Engineer: The target is a bacterial DNA-binding transcriptional regulator, XRE-family HTH domain: MEKEPVLKAFGQRVRELRKKRNMSQEQLADLAGVHRTYIGMIERAEKNITLCNIERIAKALEVNIKDLF

The starting nanobody, numbered sequentially along its chain, is: QVQLQESGGGLVQAGGSLRLSCAASGRTSFIVGMGWYRQAPGKEREFVATITRVGVTVYADSVKGRFTISRDNAKNTVYLQMNSLKPEDTAVYYCAAATLRLIDGELILSGSSYYWGQGTQVTVSS

Analyst: Every structure and outcome here is a computed prediction, with no lab measurement behind it.

Engineer: In the first round, is V54->I + L107->I + G111->P worse at binding than the start?

Analyst: Yes, it is predicted to be far worse, so the start remains the baseline. V54 in CDR2 and L107 in CDR3 originally make backbone hydrogen bonds with target F69 and L51, respectively. The variant cannot be placed reliably, and no single change can be blamed.

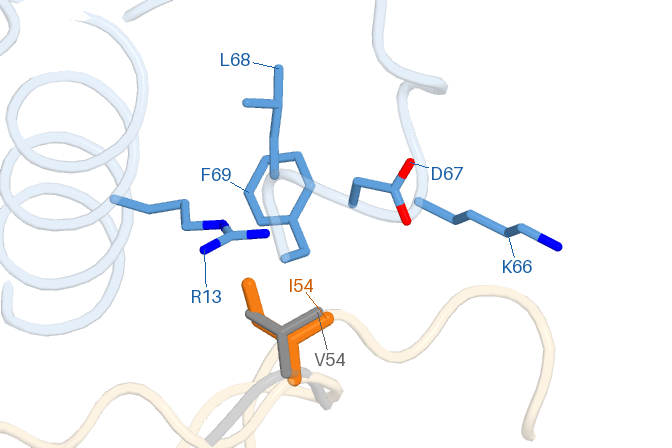
V54->I near target R13, D67 and F69, with the old side chain gray, the new one orange and target residues blue. These views use one predicted model apiece and draw its polar contacts as dashes; only those that persist from model to model count as bonds in the text.

Engineer: Would L107->G + S110->F leave binding unaffected?

Analyst: No, predicted binding drops sharply. In the baseline these CDR3 residues rest against target L51 and N48, while the variant has no dependable placement. Glycine may loosen the loop, or phenylalanine may crowd it.

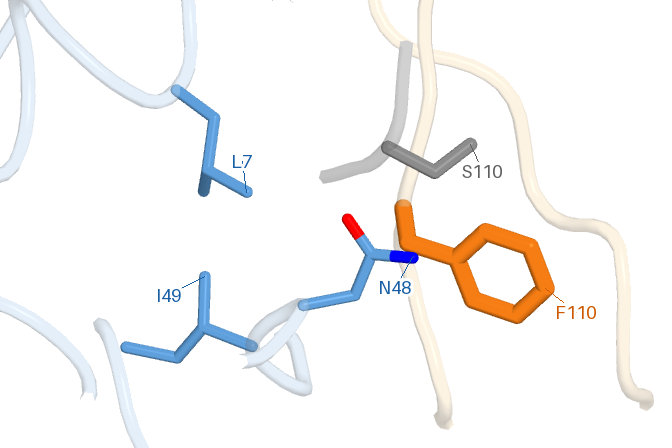
S110->F beside target L7, N48 and I49.

Engineer: What's the effect of R53->W + I108->S + L109->M?

Analyst: Strongly negative in the prediction. Binder R53 only grazes the target, but I108 lies against target N48 and T50, and binder L109 sits among target V6, L7, F10, I49 and F69. Disturbed CDR3 packing is plausible, though the new contacts are too uncertain to read.

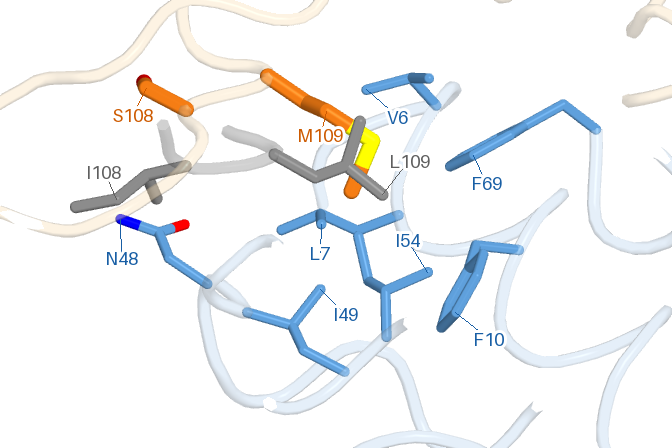
L109->M + I108->S laid onto the baseline pose, near target V6, F10, N48 and I49.

Engineer: Your verdict on T52->I + L109->Q + S110->T: tighter, looser or the same?

Analyst: About the same, as modelled, so the baseline stays. I52 in CDR2 keeps target F69 and adds A9. Binder Q109 leaves the hydrophobic patch and, like T110, only brushes target E4, while the backbone bond to target L51 disappears. The added CDR2 packing might compensate, but the contacts don't really explain so mild a result.

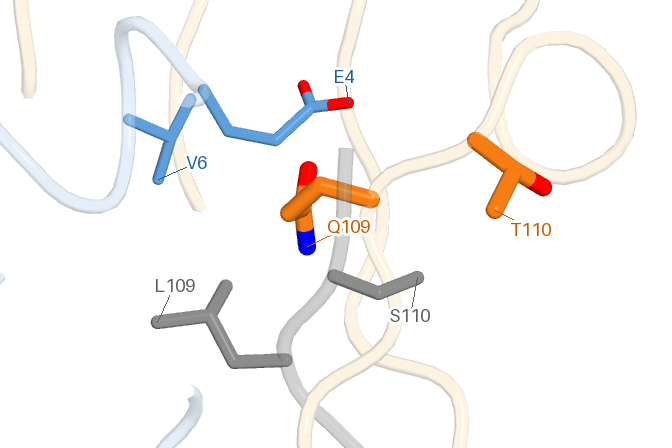
L109->Q + S110->T near target E4 and V6, with the old binder laid onto the new pose.

Engineer: Is T50->R + L109->W + S110->H worse than the baseline?

Analyst: Yes, far worse by prediction, with no trustworthy pose. T50 in CDR2 normally sits against target P5. All three changes enlarge side chains already in contact, so crowding is a reasonable guess.

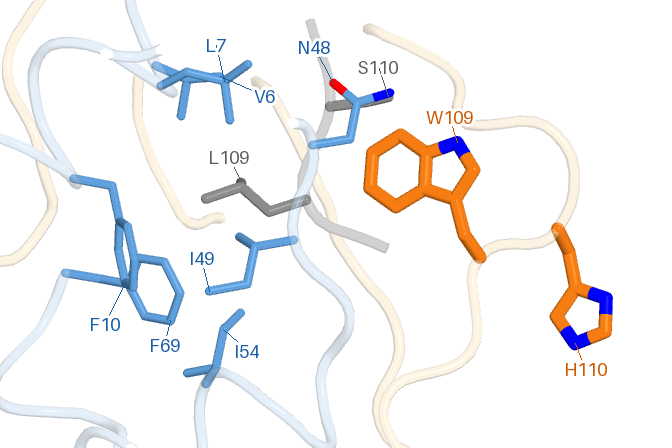
L109->W + S110->H laid onto the baseline pose, near target V6, F10, N48 and F69.

Engineer: Is it true that F30->I + G111->A leaves binding unaffected?

Analyst: No, predicted binding rises, and this becomes the baseline. Position 30 in CDR1 has no lasting target contact either way. Binder G111 skims target E4 and V6, and A111 skims only E4. Binder Y114 gains a hydrogen bond to that glutamate, which may help, but neither change is isolated.

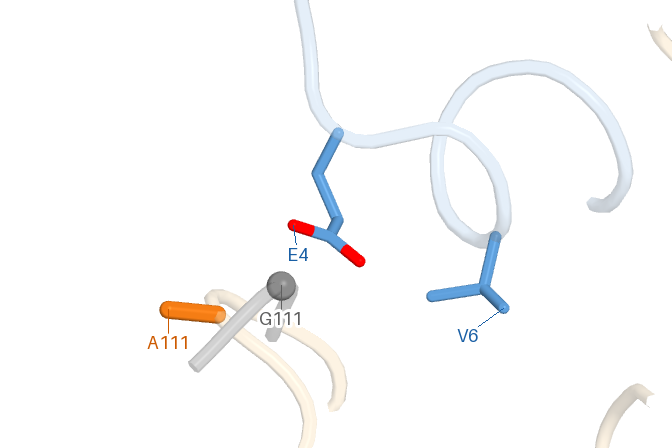
G111->A beside target E4 and V6.

Engineer: What does V32->P + S112->T do to binding?

Analyst: The computed effect is strongly negative. P32 in CDR1 still meets target F69, and binder I30 joins it, while T112 makes no steady contact. However, binder I108 loses target N48, and binder L109 loses target F69. Proline's rigidity may alter how the loops share this surface.

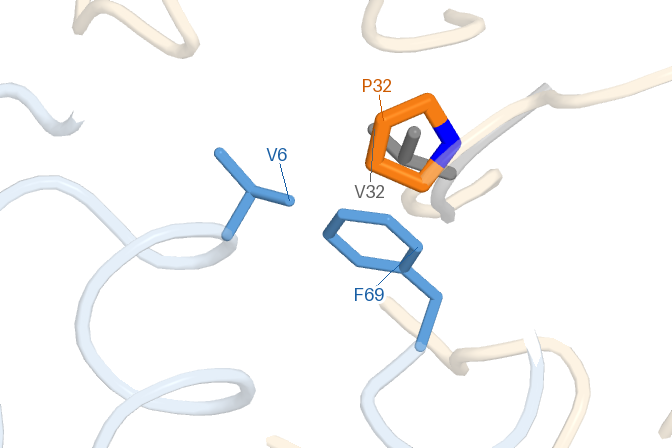
V32->P beside target V6 and F69.

Engineer: Tighter, looser or the same for D104->G + S110->T + A111->G?

Analyst: Predicted tighter, making a new baseline. Binder T110 rests on target N48 as serine does, and position 104 stays out of steady contact. Restoring G111 brings back a light touch on target V6. Binder Y114's hydrogen bond goes, so it appears dispensable. Threonine's branching may favor an extended backbone beside the target strand, though it can't be credited alone.

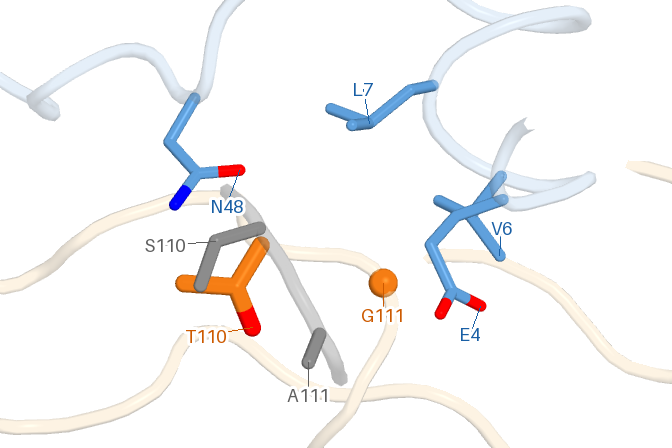
S110->T + A111->G near target E4, V6, L7 and N48.

Engineer: Is the G33->A + G104->N + S112->N variant worse at binding?

Analyst: No, it is predicted to be better, and all three changes enter the baseline. In CDR1, A33 adds a methyl group that just reaches target V6. Positions 104 and 112 in CDR3 have no steady contact before or after, so the contacts explain little.

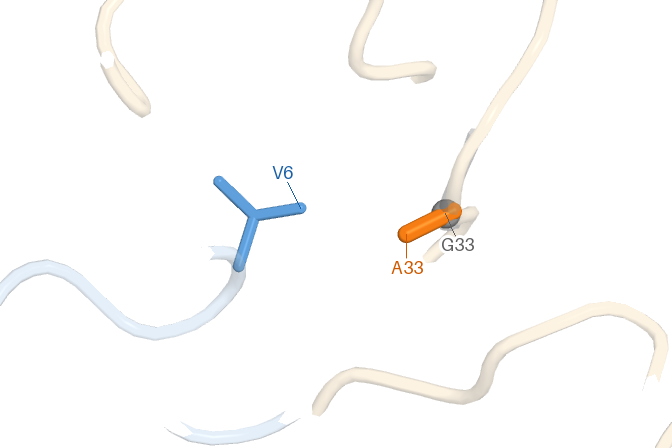
G33->A beside target V6.

Engineer: Would V32->Y + V54->H + T110->S leave binding as it is?

Analyst: No, modelled binding falls steeply. Binder Y32 adds hydrogen bonds to the backbone of target V6 and F10, and binder H54 bonds to target R13. Yet binder S110 leaves target N48, binder T52 leaves target F69, and binder L107 switches its backbone bond from target L51 to I49. The new bonds apparently don't make up for rearranged CDR3 pairing.

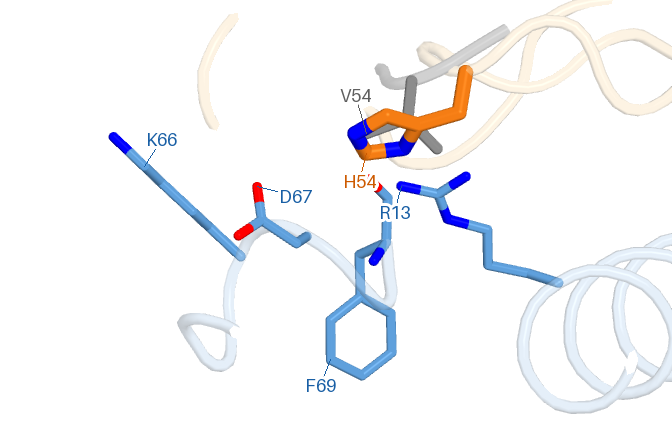
V54->H near target R13, K66, D67 and F69.

Engineer: Briefly, what's the effect of V54->Y + I108->V + L109->H?

Analyst: Heavily negative in the prediction, with no reliable placement. Binder V54 normally fits against target R13, D67 and F69, where tyrosine may be too large. Histidine also puts a polar ring where binder L109 meets hydrophobic residues.

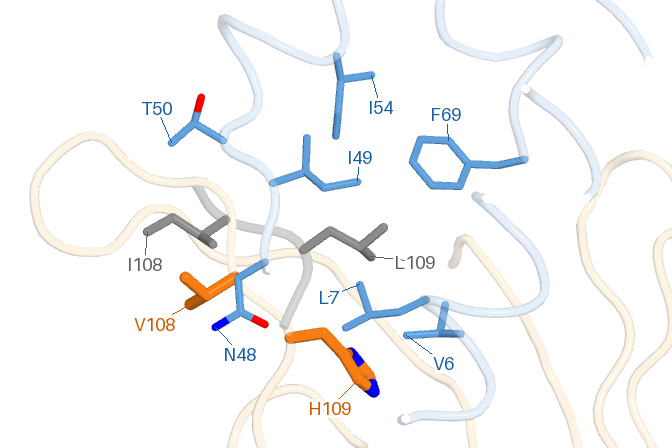
L109->H + I108->V laid onto the baseline pose, near target V6, N48, I49 and T50.

Engineer: And the verdict on L109->Y + T110->H?

Analyst: Much looser, as computed. Binder Y109 reaches only target E4 and V6, giving up most of the patch and the backbone bond to target I49. Binder H110 loses target N48, and binder L107 stops packing against target L51. The rings may fit poorly, and binder Y114 regaining its bond to target E4 doesn't rescue them.

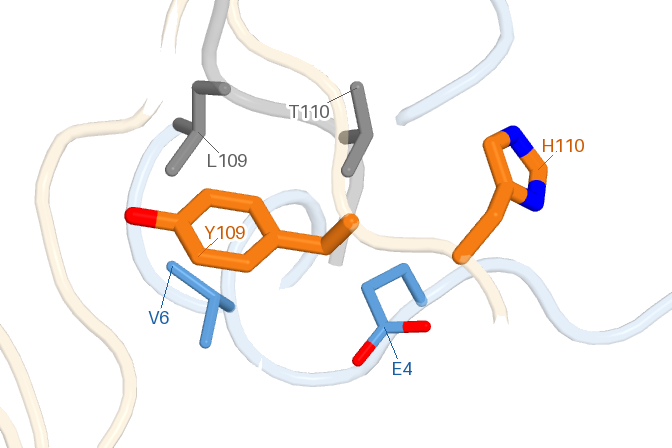
L109->Y + T110->H near target E4 and V6, with the old binder laid onto the new pose.

Engineer: Does V56->L + T110->S bind worse than the baseline?

Analyst: Yes, far worse in the prediction. L56 in CDR2 keeps target Q12 and R13 but loses A9, and binder S110 only grazes target V6 and N48. Both changes remove a branch next to the backbone, which may matter for close packing.

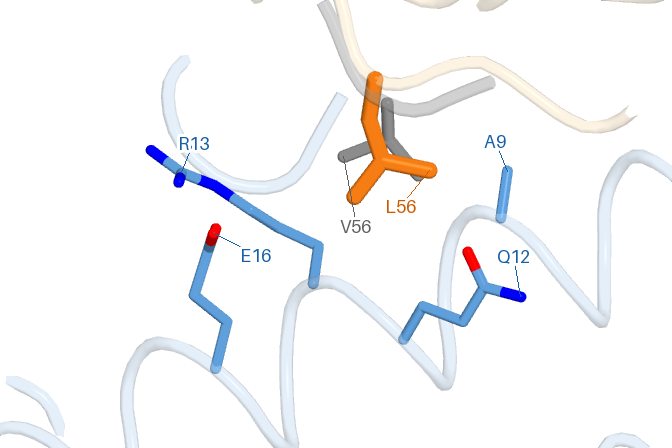
V56->L near target A9, Q12, R13 and E16.

Engineer: Is binding unaffected by V32->I + V58->Y + I108->T?

Analyst: No, it is expected to drop a long way. In CDR2, V58 contacts target K8 and A9, whereas the larger tyrosine contacts target E2, P5 and K8. Binder I32 and T108 keep their partners. Losing target A9 or making position 108 polar may be costly, but the contacts don't settle it.

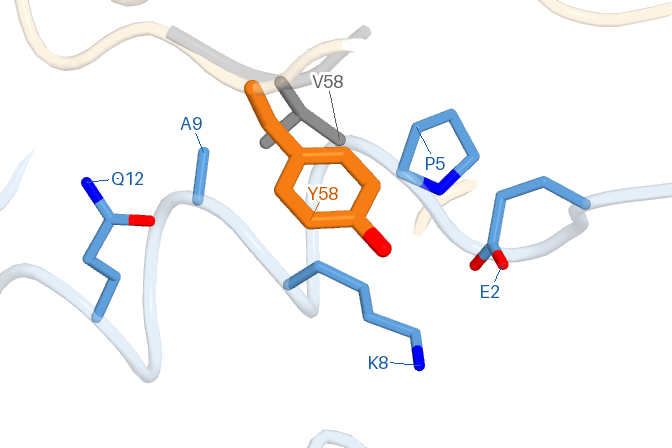
V58->Y near target E2, P5, K8 and A9.

Engineer: What's the effect of V32->I + L109->F + G111->D?

Analyst: Negative, by prediction. The pose shifts, with binder I32 adding target V6 and binder D111 making no steady contact. Binder F109 lies against target E4, V6 and L7 but loses F10, I49 and F69. The backbone bond to target L51 passes from binder L107 to G105. Hydrophobicity alone seems insufficient to reproduce leucine's fit.

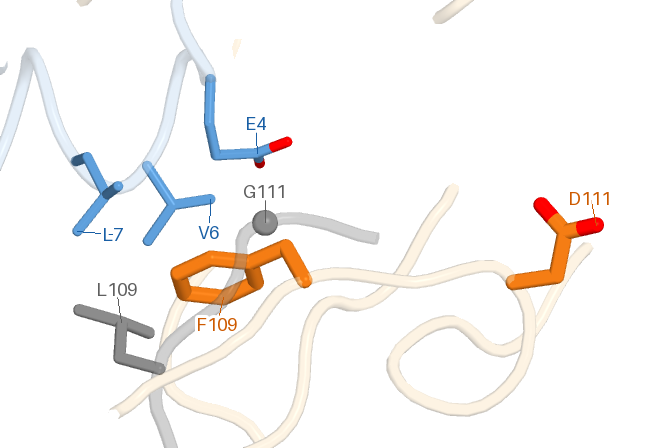
L109->F + G111->D near target E4, V6 and L7, with the old binder laid onto the new pose.

Engineer: Tighter, looser or the same for V54->E + L107->F + G111->D?

Analyst: Predicted far looser, without a dependable pose. Glutamate would bring negative charge near target D67 as well as R13, and phenylalanine adds bulk where binder L107 meets target L51. Either could contribute, as could losing glycine's flexibility.

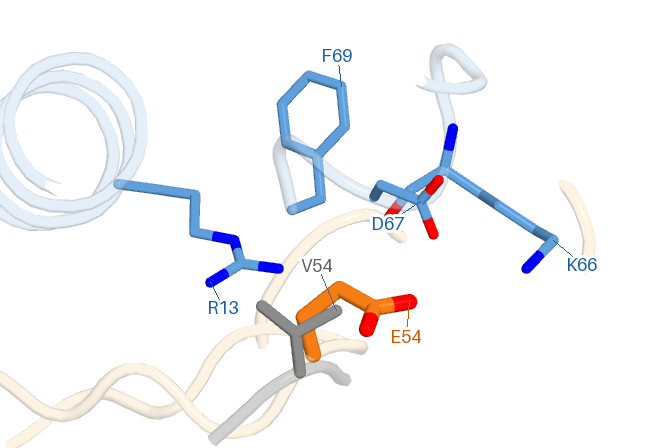
V54->E near target R13, K66, D67 and F69.

Engineer: Is R53->M + L107->T + T110->Q worse at binding?

Analyst: Yes, much worse as modelled. Binder M53 packs more closely against target F69, while binder T107 and Q110 keep their contacts with target L51 and N48. Binder I108 loses that asparagine, and binder G111 gains a backbone hydrogen bond to it. These modest differences don't account for the size of the drop.

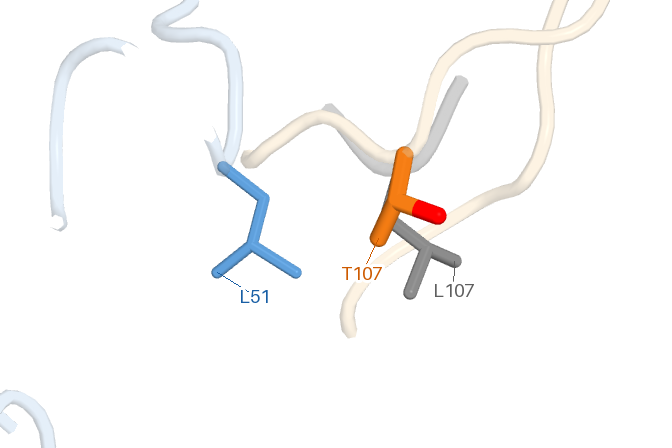
L107->T beside target L51.

Engineer: Which design ranks highest overall?

Analyst: The baseline from the ninth round, predicted to bind far better than the start. It carries F30->I + G33->A + D104->N + S110->T + S112->N: QVQLQESGGGLVQAGGSLRLSCAASGRTSIIVAMGWYRQAPGKEREFVATITRVGVTVYADSVKGRFTISRDNAKNTVYLQMNSLKPEDTAVYYCAAATLRLINGELILTGNSYYWGQGTQVTVSS

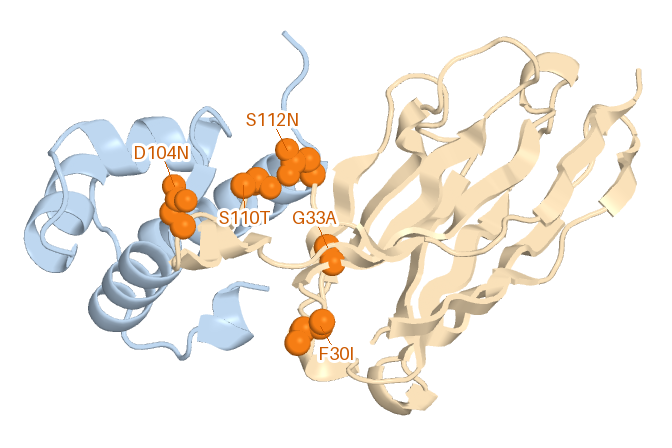
The final complex, with the target pale blue, the binder pale orange and side chains that differ from the start as orange spheres.

Engineer: What does this target want from a binder?

Analyst: The predictions favor a CDR3 that runs along the target strand, with binder L107 and L109 bonded through the backbone to target L51 and I49. They favor leucine at 109 for the patch around target V6, F10 and F69, flanked by branched binder I108 and T110 against target N48.

In CDR2, they favor compact valines at 54, 56 and 58, covering target K8, A9, Q12, R13, D67 and F69, with a backbone bond to the last. Binder V32 and T52 also meet target F69, while binder F47 and T50 cover target P5.

They disfavor variants with rings at binder 109 or 110, larger replacements for those CDR2 valines, or new prolines at 32 or 111, although one variant with Q109 holds level. Every round combines changes, so these preferences remain inferences. Preserving the existing fit appears to matter more than adding contacts.